Side-chain replacements in a minibinder directed at a MutT protein

The site considered here, on the mutator MutT protein from Negativicutes, poses a problem of mixed chemistry. Its strands, loops and a short stretch of helix carry nonpolar side chains among acidic and basic ones, and a binder must cover this surface while making up for the water it displaces. The binder is a helical miniprotein of 67 residues. All structures and binding effects described below come from computation, and none has been measured.

Target sequence, possibly a single domain of the protein: MEFWDIYDSEKRVTGRKMLRNDWHMKPGDYHLTVLALIRDAAGRILITQRKADKEWAPLKWEIPGGGVRAGETSEQAVLREVAEETGLRFAPEQGRCIHTYRSDSPAEQNNYFVDIYEFRGDFTKEDVKIQEDEVESFRLATPQEVRALGEADDFLHYKRLAHVLPEEEA

Starting binder sequence: SREEERAMLRRFLRRAEKLERELIEELARMRRRGDDSPENARDIRALEEILRETQEWIAELREELAQ

Modelled complex:
Amino acid sequence: MEFWDIYDSEKRVTGRKMLRNDWHMKPGDYHLTVLALIRDAAGRILITQRKADKEWAPLKWEIPGGGVRAGETSEQAVLREVAEETGLRFAPEQGRCIHTYRSDSPAEQNNYFVDIYEFRGDFTKEDVKIQEDEVESFRLATPQEVRALGEADDFLHYKRLAHVLPEEEA
Amino acid sequence: SREEERAMLRRFLRRAEKLERELIEELARMRRRGDDSPENARDIRALEEILRETQEWIAELREELAQ
Repeated sequence: MEFWDIYDSEKRVTGRKMLRNDWHMKPGDYHLTVLALIRDAAGRILITQRKADKEWAPLKWEIPGGGVRAGETSEQAVLREVAEETGLRFAPEQGRCIHTYRSDSPAEQNNYFVDIYEFRGDFTKEDVKIQEDEVESFRLATPQEVRALGEADDFLHYKRLAHVLPEEEA
Repeated sequence: SREEERAMLRRFLRRAEKLERELIEELARMRRRGDDSPENARDIRALEEILRETQEWIAELREELAQ
């Protein structure tokens, strides 16, 4: 059973909980999501493709992430999600929250904060161990390739990610 | 529009009523298993709190739609 903490509009824990993905949120209730912008030594970004059979955003590309569980900090959650989804293990000092934003969708009863972390590591594609039952594919993409996917409307939540994407290395 | 707003509230009500049924059934299953671990007790209390809040929300939605 996976529970999420409910946050208020100022990103403070309320003490109330919700079930994962139960879109019954009252106005002013928020959950918290983390995303990981994972860069290799060459500055390429690890991106994953959603399964073709997903009801929401099939085959779109995204960066790894997930919901923050009740009782977790966002740092704990992002380290857990990265390890689970990619097999990569980072020390906490290898990651830093670089951006936070709020998404309000009250008509859908889905309001949330997003913390985006940047990780840097010396890994190769062979080090990545994707959960094959959750993703269609993955790749190490240059920042320019991510921008191209976003401009083609093939990258999930690209507008939020775009202004924190690293510059292409010479 | 008011018509679109009422349609949205009916959707919220249907979702909340579905969750209520699922929570009642899940709580019944958890209690029948006889698992007396601290983890199971904590999960039962959390689901009971969510159920109470869901029932309050259902009442609010029904009252608003009755107007």

Each candidate is made from the current lead, initially the starting binder, and is compared with it. All replacements are in the binder.

The first candidate carries D43K in helix 2, where the aspartate rests against target F3. When this replacement is modeled, the complex is destabilized, and the aspartate stays. The lysine still reaches F3, so the contacts alone do not explain the loss.

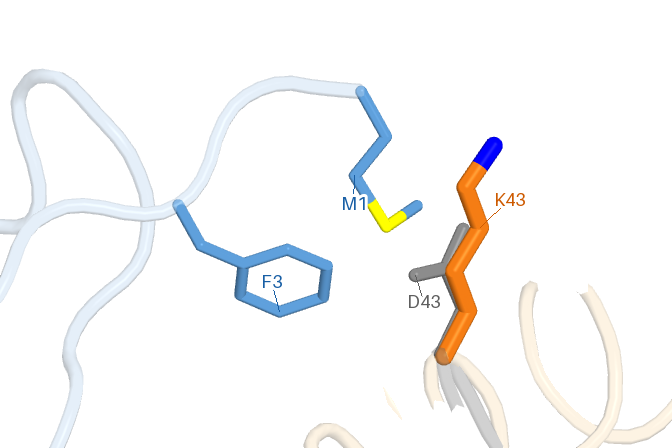
Binder replacement D43K near target M1 and F3, with the old side chain in gray, the new one in orange and target residues in blue. Only one of the repeated predictions is pictured each time, with dashes for its possible hydrogen bonds; only those that persist from model to model count as bonds in the text.

R11K and F12H come together in helix 1. Binder R11 hydrogen-bonds to the backbone of target A107, while binder F12 lies against target A107 and Q109. The pair leaves the predicted hold on the target looser and is dropped. The lysine keeps the hydrogen bond and adds a salt bridge to target E108; the histidine touches Q109 and bonds to the backbone of target P106. These polar gains may not repay the loss of a nonpolar ring, although this candidate cannot separate the two replacements.

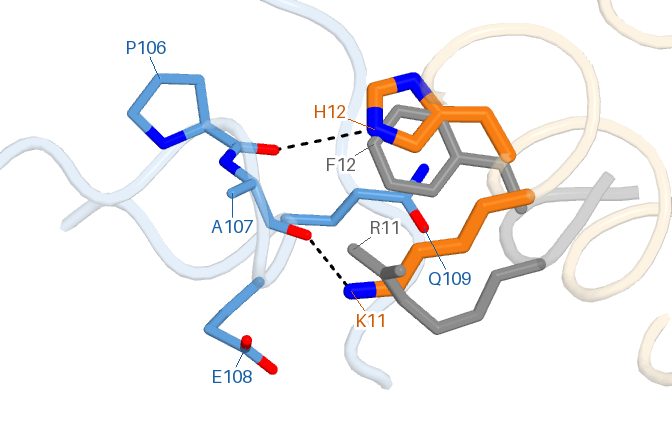
Binder replacements R11K and F12H with target P106, A107, E108 and Q109.

A46T alters a helix 2 alanine that touches target F3. If it is introduced, binding is expected to improve, and this candidate becomes the current lead. The threonine contacts both F3 and target K17, suggesting that its larger, branched side chain fills space over the target strands. The gain comes even though binder R11 loses its backbone hydrogen bond in this model.

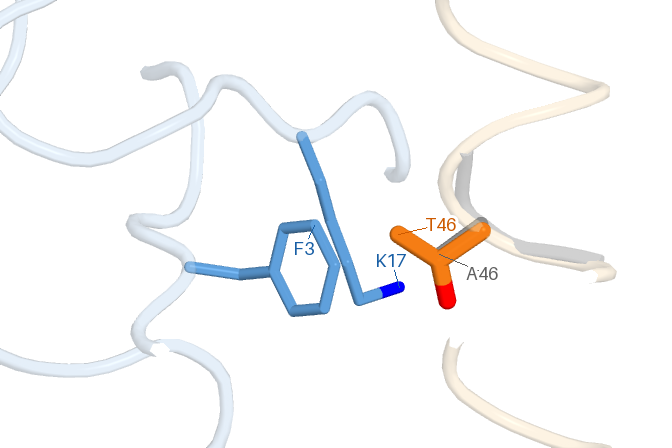
Binder replacement A46T with target F3 and K17.

L47K changes the neighboring leucine, which sits among target M1, F3 and L19. The predicted outcome is a loss of affinity, so the leucine is retained. The lysine meets M1 and F3 but no longer target L19, and its charge probably suits this nonpolar cluster poorly. Elsewhere, binder E26 leaves target M1, and new contacts from binder M8 to target A107 and binder I50 to target L19 do not compensate.

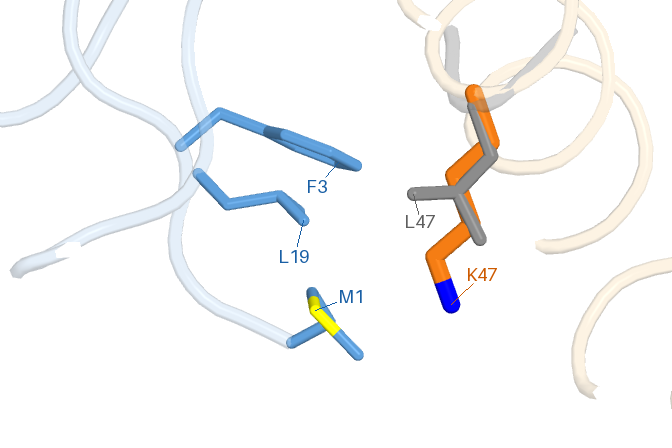
Binder replacement L47K with target M1, F3 and L19.

L19K concerns the binder's own L19, in helix 1, which touches target H24 in the current lead. When it is modeled, the complex is stabilized, and L19K is carried forward with A46T. The lysine lies along target D22 and H24 and forms a salt bridge with D22. Its hydrocarbon stem likely stands in for leucine while its tip pairs with the acid. Binder R15 also settles against H24, and binder M30 and D43 against target M1.

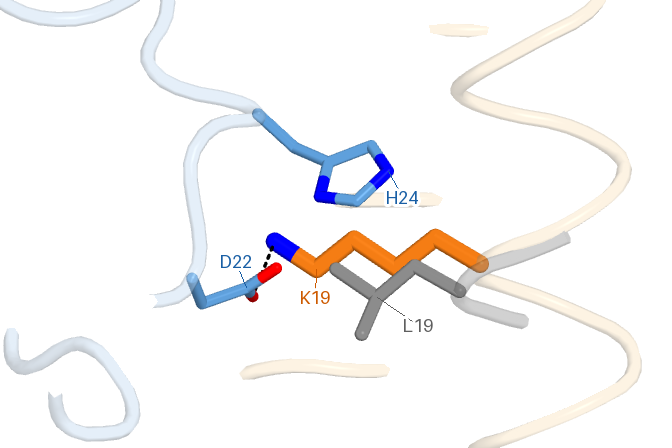
Binder replacement L19K with target D22 and H24.

R11H replaces the helix 1 arginine, which in the current lead again hydrogen-bonds to the backbone of target A107. It leaves the predicted hold about as it was and is not adopted. The histidine only grazes A107, which suggests that this hydrogen bond contributes little.

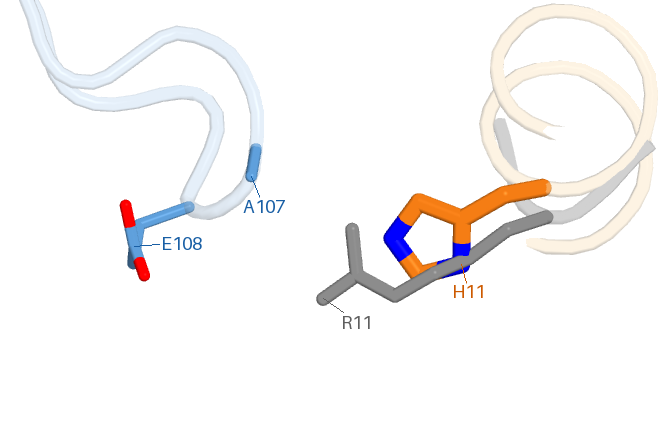
Binder replacement R11H with target A107 and E108.

R15A and E53D alter both helices. Binder R15 rests on target H24 and hydrogen-bonds to target Q109 and the backbone of target W23, while binder E53 forms a salt bridge with target R16. If both are introduced, binding is expected to stay about the same, and the current lead stands. The alanine scarcely reaches H24 and Q109, the aspartate touches R16 without the bridge, and binder E60 gains a salt bridge to target K26. Either the lost interactions matter little or the changes offset one another.

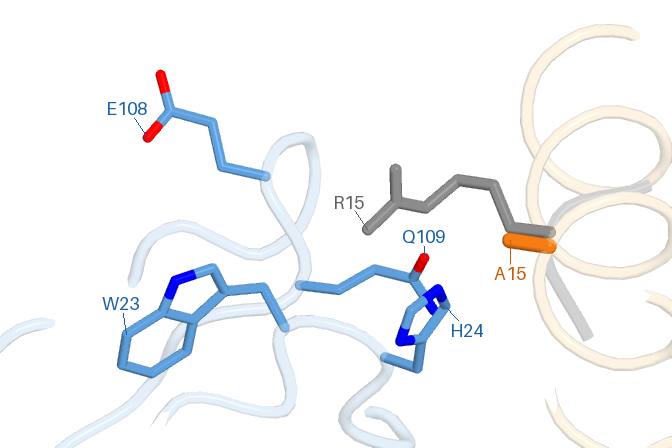
Binder replacement R15A with target W23, H24, E108 and Q109.

R15T changes only the arginine that engages target W23, H24 and Q109. The predicted outcome is essentially no change in affinity, and the arginine stays. The threonine preserves contact with H24 and a hydrogen bond to Q109, so a long cationic side chain seems unnecessary here. Binder E60 again pairs with target K26, while binder D43 loses touch with target M1.

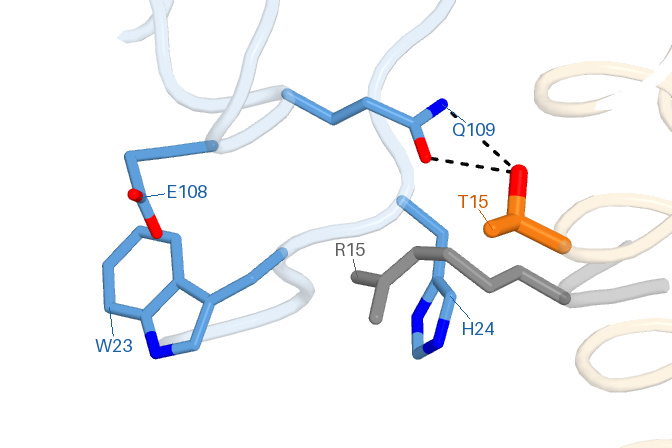
Binder replacement R15T with target W23, H24, E108 and Q109.

E26V and L47A replace a helix 1 glutamate beside target M1 and the helix 2 leucine among target M1, F3 and L19. When they are modeled, the complex is destabilized, and neither is kept. The valine still meets M1, but the alanine only brushes F3. Lost nonpolar bulk at position 47 is a plausible cause, though it is not isolated. A new hydrogen bond from binder R15 to the target E108 backbone and contact between binder L23 and target L19 do not make up the difference.

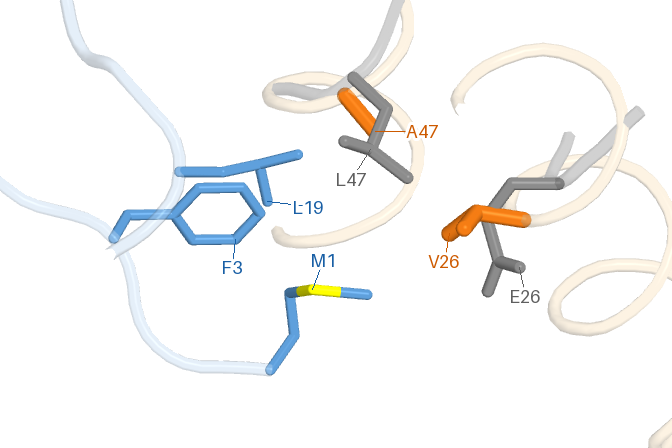
Binder replacements E26V and L47A with target M1, F3 and L19.

E53K reverses the charge of the helix 2 glutamate paired with target R16. It leaves the predicted hold much looser than that of the current lead and is discarded. The lysine touches R16 but cannot form the salt bridge, and probably turns attraction into repulsion. Binder R15 also loses contact with target H24, while binder E60 bridges to target K26.

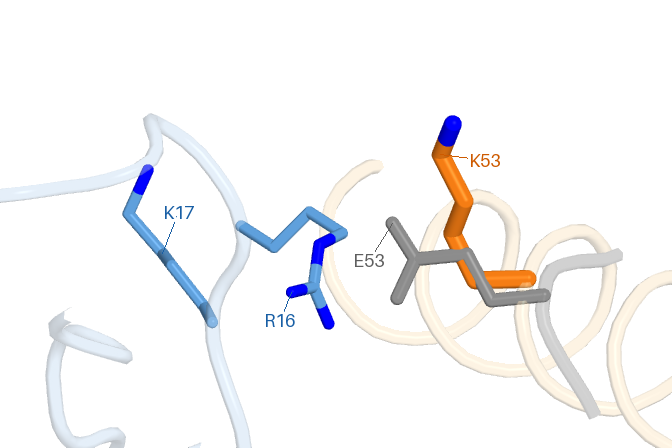
Binder replacement E53K with target R16 and K17.

L23V and E26D shorten two helix 1 side chains: the leucine that skims target L19 and the glutamate that rests on target M1. If they are introduced, binding is expected to weaken, so the current lead is unchanged. The valine remains at the fringe of target L19, the aspartate hardly reaches M1, and binder R15 loses its bond to the target W23 backbone. Reduced reach may be responsible, but neither replacement can be singled out.

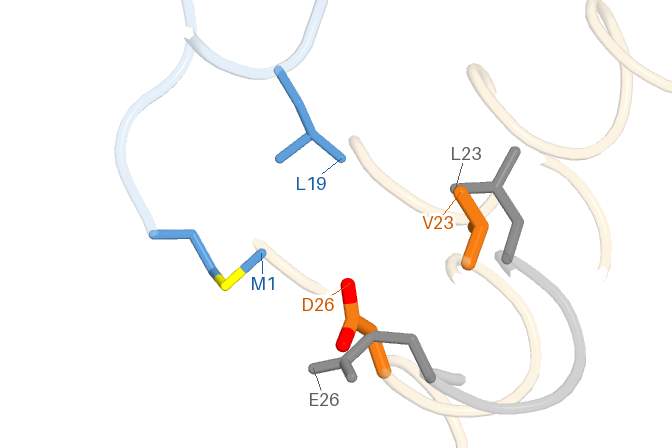
Binder replacements L23V and E26D with target M1 and L19.

E53R puts arginine in place of the glutamate that bridges to target R16. The predicted outcome is a loss of affinity, and the glutamate stays. The two arginines touch, with their positive charges close together, supporting the inference that a cation is unfavorable here. Binder E60 pairs with target K26, and binder D43 leaves target M1. The contacts do not clearly explain why lysine costs more.

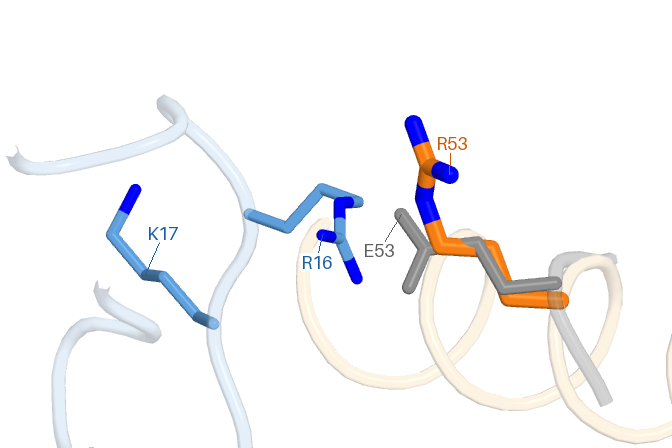
Binder replacement E53R with target R16 and K17.

L47M exchanges the leucine among target M1, F3 and L19 for methionine. When it is modeled, the stability of the complex is largely unaffected, and the current lead stands. The methionine reaches the same residues, although binder E26 loses contact with M1. Taken with the lysine and alanine candidates, this suggests that the position needs nonpolar bulk more than one exact shape.

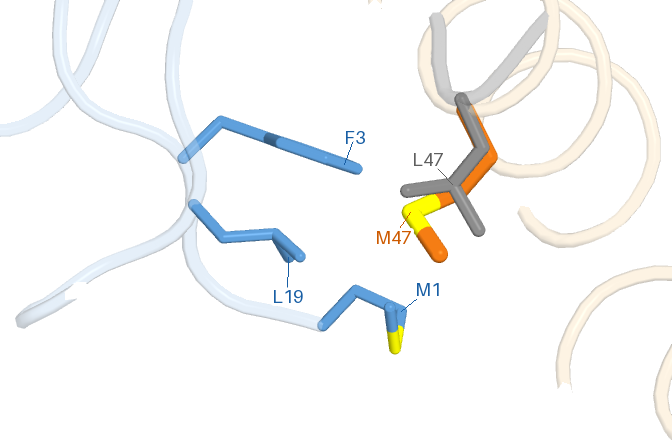
Binder replacement L47M with target M1, F3 and L19.

E26D and E53L replace the glutamates that meet target M1 and R16, respectively. Together they leave the predicted hold looser and are set aside. The aspartate makes no lasting contact, and the leucine lies against R16 without a salt bridge; binder E60 again pairs with target K26. Removing the negative charge beside R16 may matter, but so may E26D, which also appears in an earlier candidate predicted to be weaker.

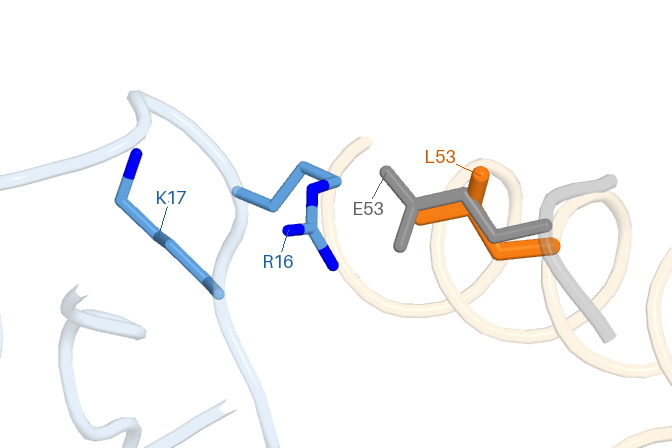
Binder replacement E53L with target R16 and K17.

R11K, now alone, replaces the arginine bonded to the backbone of target A107. If it is introduced, binding is expected to stay about the same, and the arginine is retained. The lysine supplies the same hydrogen bond. This points to F12H as the likelier liability in the earlier pair, although the current lead has changed since then.

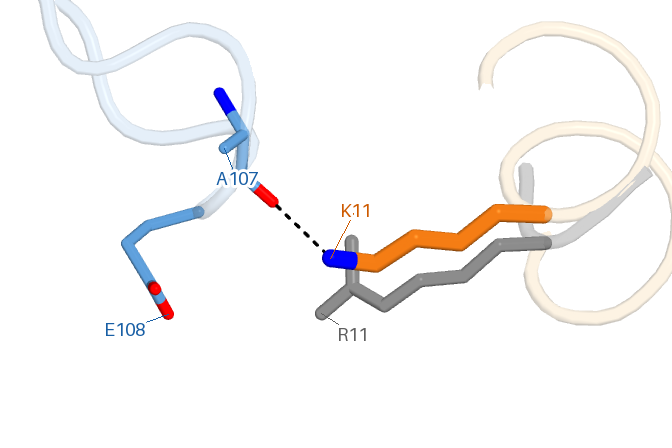
Binder replacement R11K with target A107 and E108.

F12Y and K18E both lie in helix 1, where the phenylalanine touches target Q109 and the lysine has no persistent target partner. The predicted outcome is a gain of affinity, and both join the current lead. The tyrosine keeps Q109, adds target P27 and hydrogen-bonds to the backbone of target P106, while binder E26 loses contact with target M1. Adding a hydroxyl while keeping the six-membered ring is a plausible benefit. Binder E18 makes no regular contact, but it could act through overall charge or helix stability, so the credit belongs to the pair.

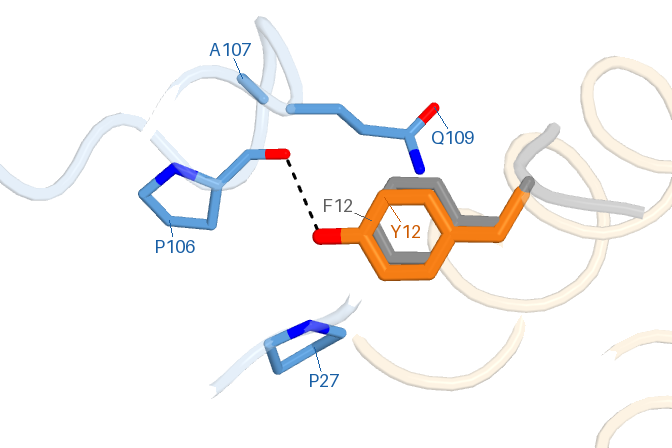
Binder replacement F12Y with target P27, P106, A107 and Q109.

I50H changes a helix 2 isoleucine seated against target F3, K17 and M18. When it is modeled, the complex is strongly destabilized, and the isoleucine stays. The histidine gives up those strand contacts for a hydrogen bond to target D22, probably a poor exchange for buried nonpolar surface. Binder D43 also loses a hydrogen bond to the backbone of target M1, although binder E26 regains contact with that residue.

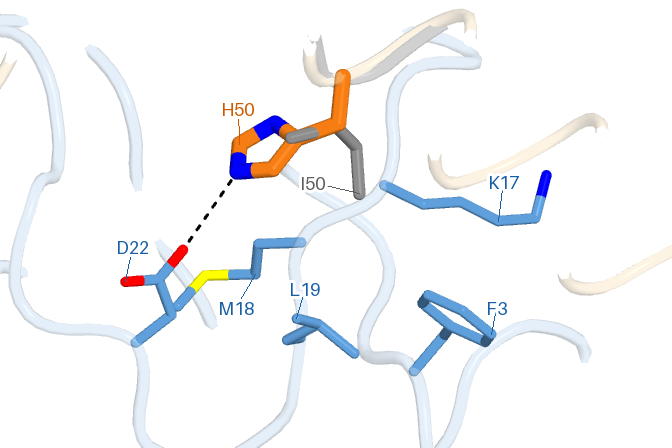
Binder replacement I50H with target F3, K17, M18, L19 and D22.

W57K replaces the helix 2 tryptophan lying across target K26 and P27. It leaves the predicted hold much looser and is rejected. The modeled placement is too uncertain for new contacts to be assigned. Loss of the broad indole surface and a new positive charge near K26 are both possible reasons.

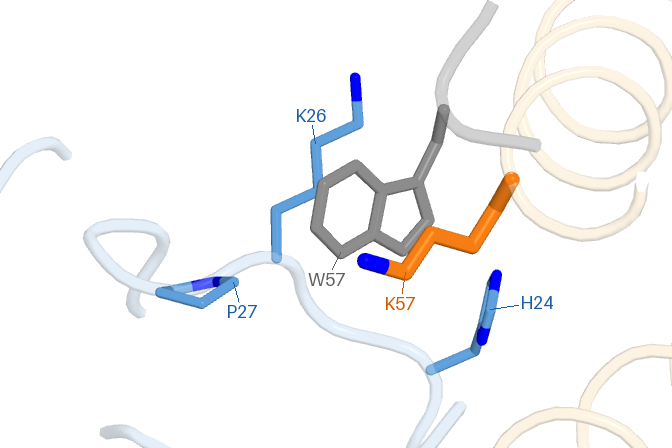
Binder replacement W57K with target H24, K26 and P27.

The best design overall combines F12Y, K18E, L19K and A46T. It is predicted to bind far better than the starting binder, and its interface is modeled with confidence.

Final binder sequence: SREEERAMLRRYLRRAEEKERELIEELARMRRRGDDSPENARDIRTLEEILRETQEWIAELREELAQ

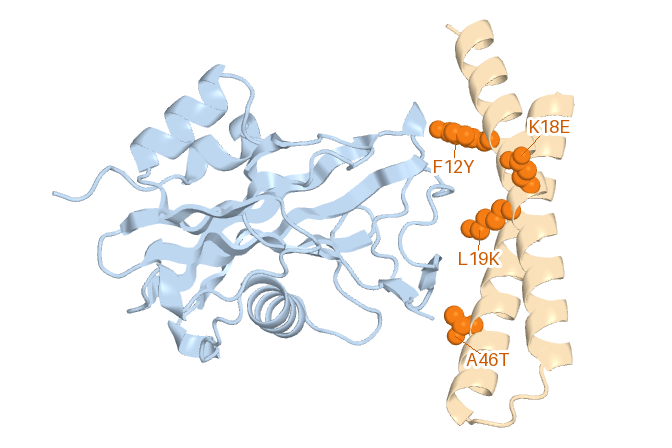
The whole final complex, with the target in pale blue, the binder in pale orange and the side chains that differ from the start as orange spheres.

Against this target, the predictions favor a largely nonpolar face on binder helix 2. That means leucine or methionine at position 47 for target M1, F3 and L19, isoleucine at 50 for target F3, K17 and M18, and tryptophan at 57 for target K26 and P27. Alongside these, they favor threonine over alanine at 46, aspartate over lysine at 43, and an acidic residue at 53 opposite target R16. On helix 1, they favor lysine at 19 to pair with target D22, and tyrosine at 12 near target P27, P106 and Q109, the latter assessed only together with glutamate at 18. Binder positions 11 and 15 appear tolerant despite their hydrogen bonds. The predictions argue against a positive charge at 53, against charged or polar replacements like those tried at 47, 50 and 57, and, less certainly, against shortening the side chains at 26 and 47.